# Mutating a minibinder against MJ0540

The target is the uncharacterized protein MJ0540 from Methanocaldococcus jannaschii.

Target sequence: MEEIIDVKNPKEVIEYLNNIDVDEYVEIYFGRVHVEGRLMHYNDGLIRLVHEKYGIIEVEIEKILDDLLELVHSNGEKRVVLRFY

Starting binder: HNEIKIKSIKIEEEEIYDEDGNVDYIDYVLIVTANSGRLFVYFASAPPEEKEEMIAYLRDFAYKYFPDIANQ

The two are predicted to dock like this:
């Protein structure tokens, strides 16, 4: 089950991140790179993801907003893709 | 500045093959290591013909987000 949401304002990613449960999988694409992992926590603009191989990966959301392309949120029941245009 | 000093950057590559045994695309991992041992990890993928451009992109990306590296 995949839902695609077109989002005009990249700052809406901040509110969506607050609705992701711990341990759900997150992928964030900005520029030509992405980060990914299971959500550990999100606080004060800092997201921490747990990657199976690399451990804790941190991203400062404010640093990537200008280049933000997609956020993918998935769990065993759904996959949500936020596309930023 | 004083919060994070960067020790090094590293780019790892993995070739992904199609069913015919040809390289379909390359997965990249940009690994930025702080002096404390803390890692900042970024993933990318590109077709093999874009390899030089992707490596250049990842190094410029690292310098943009971690400008202290430029003094190494």
């Amino acid at each position: 089950m995949e839902e695609i949401i077109d989002v005009k304002n990249p700052k809406e990613v901040i509110e969506y991140l607050n609705n992701i449960d711990v341990d759900e999988y997150v992928e964030i694409y900005f520029g030509r790179v992405h980060v990914e992992g299971r959500l550990m926590h999100y606080n004060d603009g800092l997201i921490r993801l747990v990657h199976e191989k690399y451990g804790i990966i941190e991203v400062e959301i404010e640093k990537i907003l200008d280049d933000l392309l997609e956020l993918v949120h998935s769990n065993g029941e759904k996959r949500v893709v936020l596309r930023f245009y | 500045h004083n919060e994070i000093k960067i020790k090094s950057i590293k780019i790892e590559e993995e070739e992904i093959y199609d069913e015919d045994g040809n390289v379909d695309y390359i997965d990249y991992v940009l690994i930025v290591t702080a002096n404390s041992g803390r890692l900042f990890v970024y993933f990318a993928s590109a077709p093999p013909e874009e390899k030089e451009e992707m490596i250049a992109y990842l190094r410029d990306f690292a310098y943009k987000y971690f400008p202290d590296i430029a003094n190494q």

None of these binders has been made or tested, and every structure and outcome is a computed prediction.

## 1. Ile69→Leu

Binder Ile69, in the second helix, has no lasting contact with the target. What does leucine do there?

The candidate is level with the parent, the best design so far, by the score, and is not kept. Leu69 also stays off the target, which probably explains why this swap of similar side chains matters little.

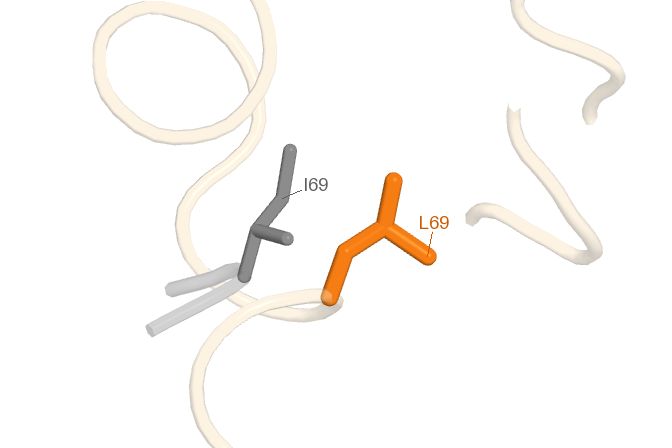
Ile69→Leu, with no target residue near enough to draw; close-ups show the old side chain in gray, the new one in orange and target residues in blue. Only one of the repeated predictions is pictured each time, with dashes for its possible hydrogen bonds; the discussion ignores those that don't recur across predictions.

## 2. Tyr42→Met

Binder Tyr42, on the third strand, rests against target Phe30, Val33 and Val35. How does methionine compare?

By the score the two are about equal, so the parent stands. Met42 reaches the same residues, suggesting that this hydrophobic patch accepts a flexible nonpolar chain as readily as a ring.

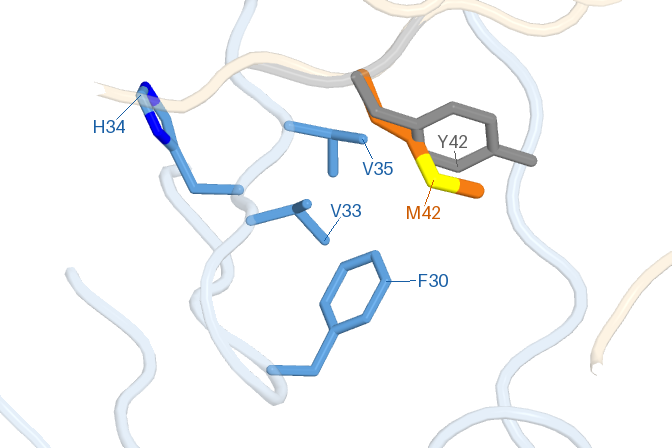
Tyr42→Met beside target Phe30, Val33, His34 and Val35.

## 3. Ala44→Tyr

Binder Ala44, further along that strand, touches target Val33. What follows from a change to tyrosine?

The candidate is neither superior nor inferior, and alanine stays. Tyr44 lies against target Arg32 instead, while binder Glu50 loses its salt bridge to that arginine. Gains and losses may cancel.

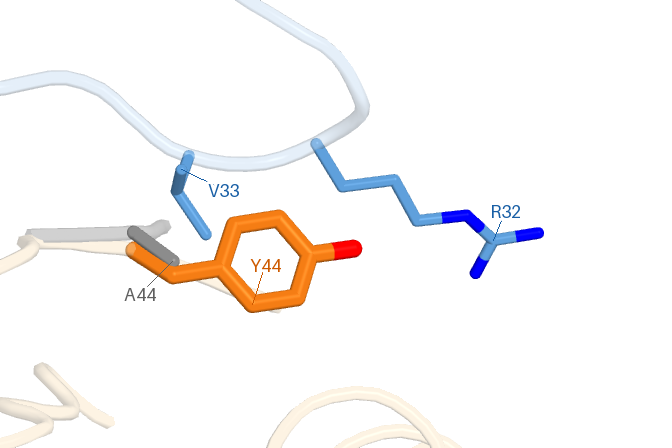
Ala44→Tyr with target Arg32 and Val33.

## 4. Glu12→Ile

Binder Glu12, on the first strand, only grazes target Tyr54. How does isoleucine fare?

The score hardly moves, and the mutation is dropped. Ile12 finds no stable partner, so its hydrophobic surface apparently goes unused.

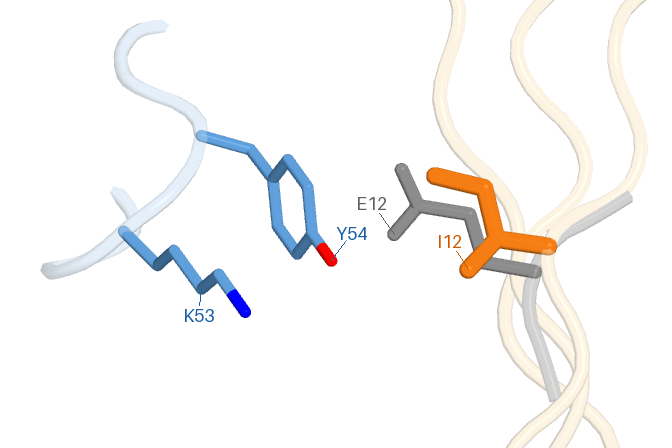
Glu12→Ile near target Lys53 and Tyr54.

## 5. Ala44→His

What happens when binder Ala44, in contact with target Val33, becomes histidine?

This candidate roughly ties with the parent and is set aside. His44 leans on target Arg32 and hydrogen-bonds to its backbone. Like tyrosine, it seems to trade one contact for another without net benefit.

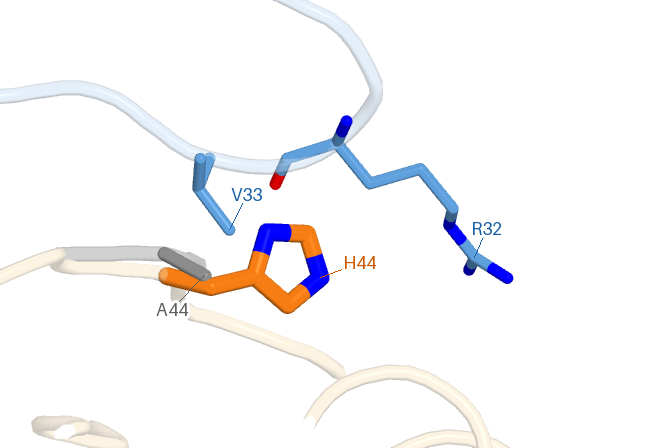
Ala44→His with target Arg32 and Val33.

## 6. Tyr42→Val

Binder Tyr42 covers target Phe30, Val33 and Val35. What is the effect of valine in its place?

The result is comparable by the score, and tyrosine remains. Val42 touches both target valines but misses Phe30, which binder Tyr65 now contacts. Nonpolar character may count for more than size at position 42.

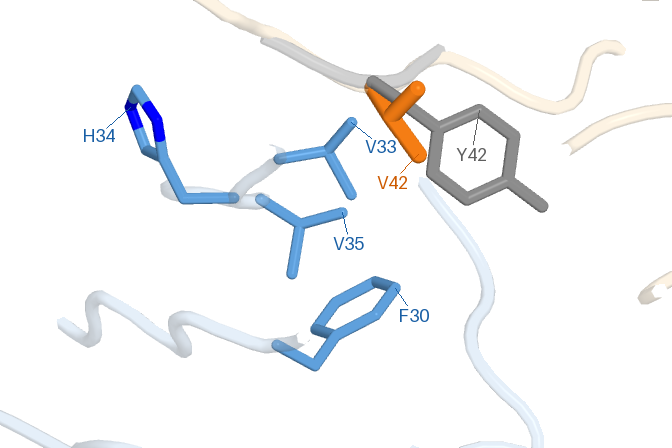
Tyr42→Val beside target Phe30, Val33, His34 and Val35.

## 7. Phe43→Tyr

Binder Phe43, on the third strand, shares a backbone hydrogen bond with target His34 and nestles among His34, Val35, Glu36, His51, Tyr54 and Ile57. What does adding a hydroxyl do?

The candidate is inferior by the score and is discarded. Tyr43 keeps the backbone bond and adds a hydrogen bond to target His51, but loses Val35 and Ile57. A hydroxyl is costly to remove from water, and the new bond may not repay that cost in these partly hydrophobic surroundings.

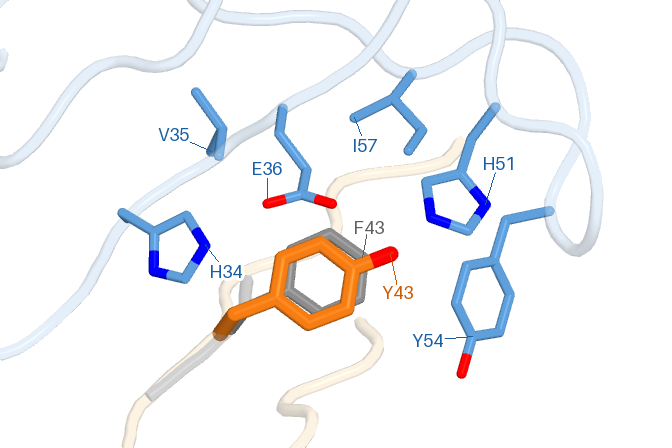
Phe43→Tyr among target His34, Val35, Glu36, His51, Tyr54 and Ile57.

## 8. Val41→Thr

Binder Val41, also on the third strand, sits against target Tyr54 and Ile57. How does threonine perform?

It is on a par with valine, leaving the parent unchanged. Thr41 holds both contacts, probably because it has nearly the same branched shape.

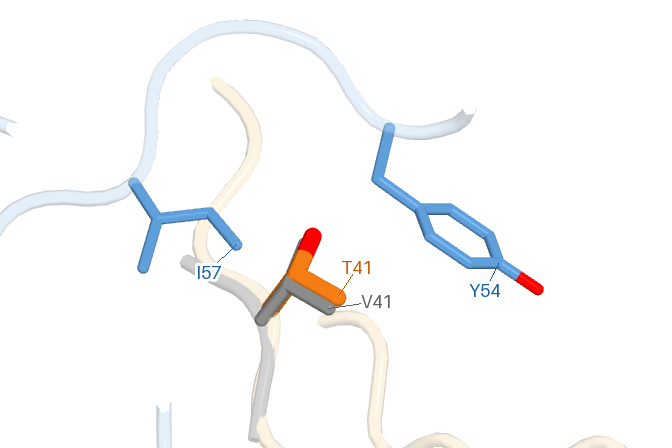
Val41→Thr with target Tyr54 and Ile57.

## 9. Glu12→Tyr

Binder Glu12 brushes target Tyr54. What comes of placing a tyrosine there?

By the score, little changes, and glutamate is retained. Tyr12 makes no persistent target contact. Together with the isoleucine result, this suggests that position 12 is peripheral.

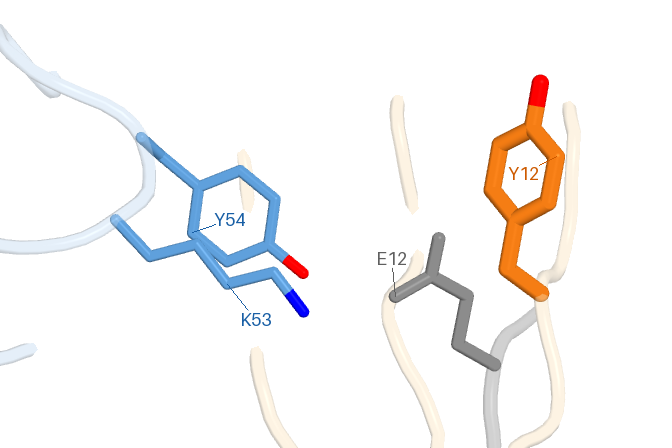
Glu12→Tyr near target Lys53 and Tyr54.

## 10. His1→Asp

Binder His1, in the loop at the amino terminus, has no regular partner on the target. What does aspartate change?

This candidate is superior by the score and becomes the parent. Asp1 only skims target Lys63, but binder Leu39 gains a backbone-to-backbone hydrogen bond with target Glu58. Binder Arg38 also settles against Glu58 and binder Ile31 against target Tyr54, while binder Phe43 loses target Ile57.

Attraction between aspartate and lysine may nudge the binder into a position where the strands can pair. The backbone bond is the likeliest contributor, since the Ile31 and Arg38 contacts also appear with both neutral mutations of Ala44.

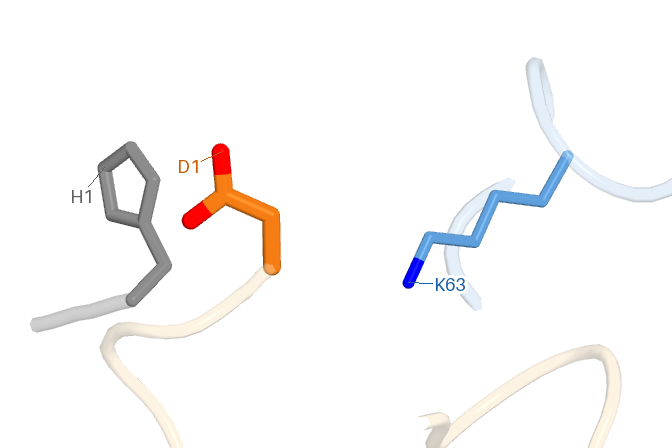
His1→Asp near target Lys63, with the old binder overlaid on the new pose.

## 11. Asp68→Ser

Binder Asp68, in the second helix, makes no sustained contact with the target. How does serine compare?

It is slightly superior by the score and is carried forward with Asp1. Ser68 does not engage the target either, and the contacts offer no explanation for the small gain.

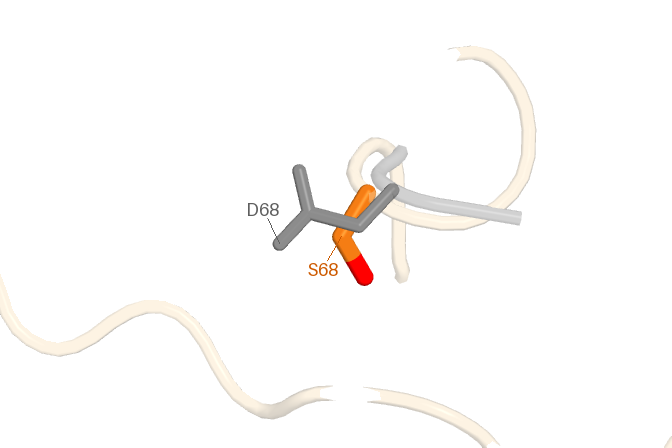
Asp68→Ser, with no target residue close enough to show.

## 12. Tyr65→His

In the parent, binder Tyr65 on the first helix lies against target Lys63 and Ile64. Its backbone hydrogen-bonds to Lys63, and its side chain to the Lys63 backbone and target Asp67. What happens with histidine?

The score marks the candidate as superior, making it the new parent. His65 still touches Lys63 and bonds to it through its own backbone, but gives up the other interactions. Those losses do not explain the gain, though a smaller polar ring might fit this charged edge more easily.

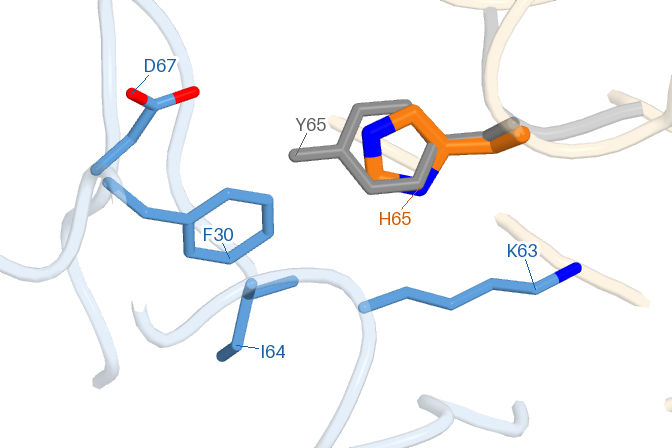
Tyr65→His with target Phe30, Lys63, Ile64 and Asp67.

## 13. Leu39→Ser

Binder Leu39, on the third strand, pairs its backbone with that of target Glu58. What is the effect of serine?

The candidate is inferior by the score, so leucine stays. Ser39 has no stable target contact, and the packing of binder Ile31 on target Tyr54 and binder Arg38 on Glu58 disappears. Serine has the same backbone groups, so the leucine side chain presumably helps hold the strand in place.

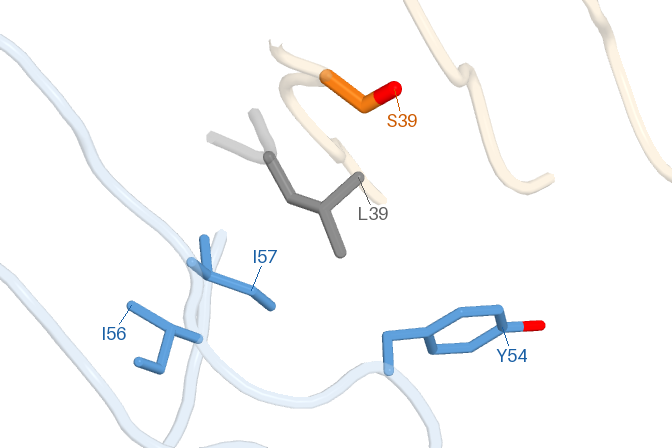
Leu39→Ser near target Tyr54, Ile56 and Ile57.

## 14. Ile31→Phe

Binder Ile31, on the second strand, touches target Tyr54. How does phenylalanine fare?

It is far inferior by the score and is rejected. Phe31 still meets Tyr54, and binder Phe43 gains contacts, but target Glu58 loses its backbone bond to binder Leu39 and its packing with binder Arg38 and Phe40. The bulkier ring may push the paired strands apart.

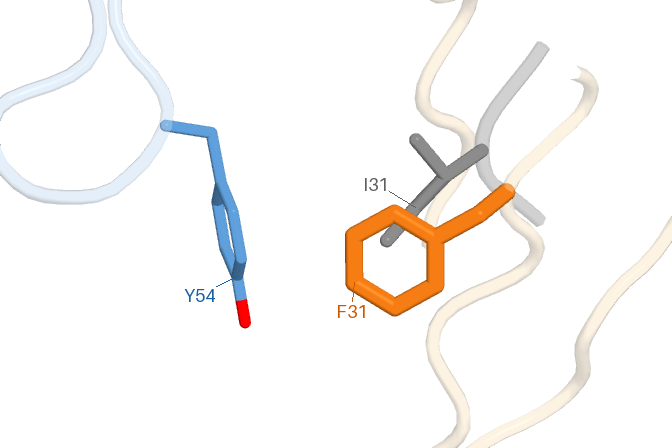
Ile31→Phe against target Tyr54.

## The final design and what the target wants

The best design combines His1→Asp, Tyr65→His and Asp68→Ser. It is far superior to the start by the score, and its interface is predicted with confidence.

Final binder: DNEIKIKSIKIEEEEIYDEDGNVDYIDYVLIVTANSGRLFVYFASAPPEEKEEMIAYLRDFAYKHFPSIANQ

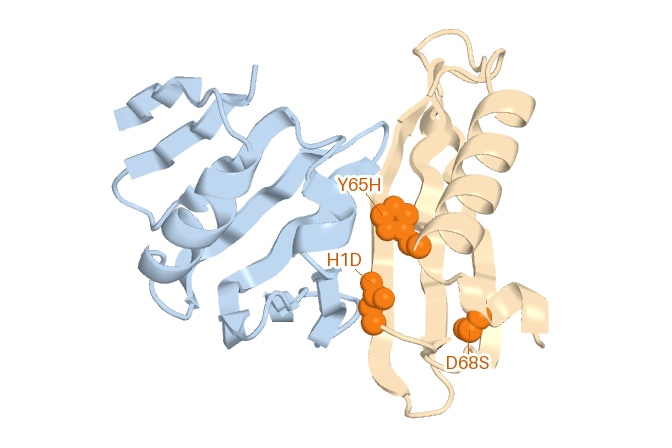
The final complex, with the target in pale blue, the binder in pale orange and the side chains that differ from the start as orange spheres.

The predictions favor an interface built on the binder's third strand, with backbone bonds from Leu39 to target Glu58 and from Phe43 to target His34. Nonpolar binder side chains cover two patches: Val29, Ile31, Val41 and Phe43 gather around target Tyr54, while Tyr42 and Phe61 meet target Phe30 and Val33. Opposite charges pair binder Arg38 with target Glu58 and binder Glu50 with target Arg32, which binder Met54 and Tyr57 also contact.

On the binder, the models prefer aspartate at position 1, histidine at 65 and, slightly, serine at 68. They tolerate threonine at 41 and methionine or valine at 42, while larger residues at 44 and the mutations at 12 and 69 bring no gain. They disfavor a ring hydroxyl at 43, serine at 39 and especially phenylalanine at 31, the last two both costing the backbone pairing with target Glu58.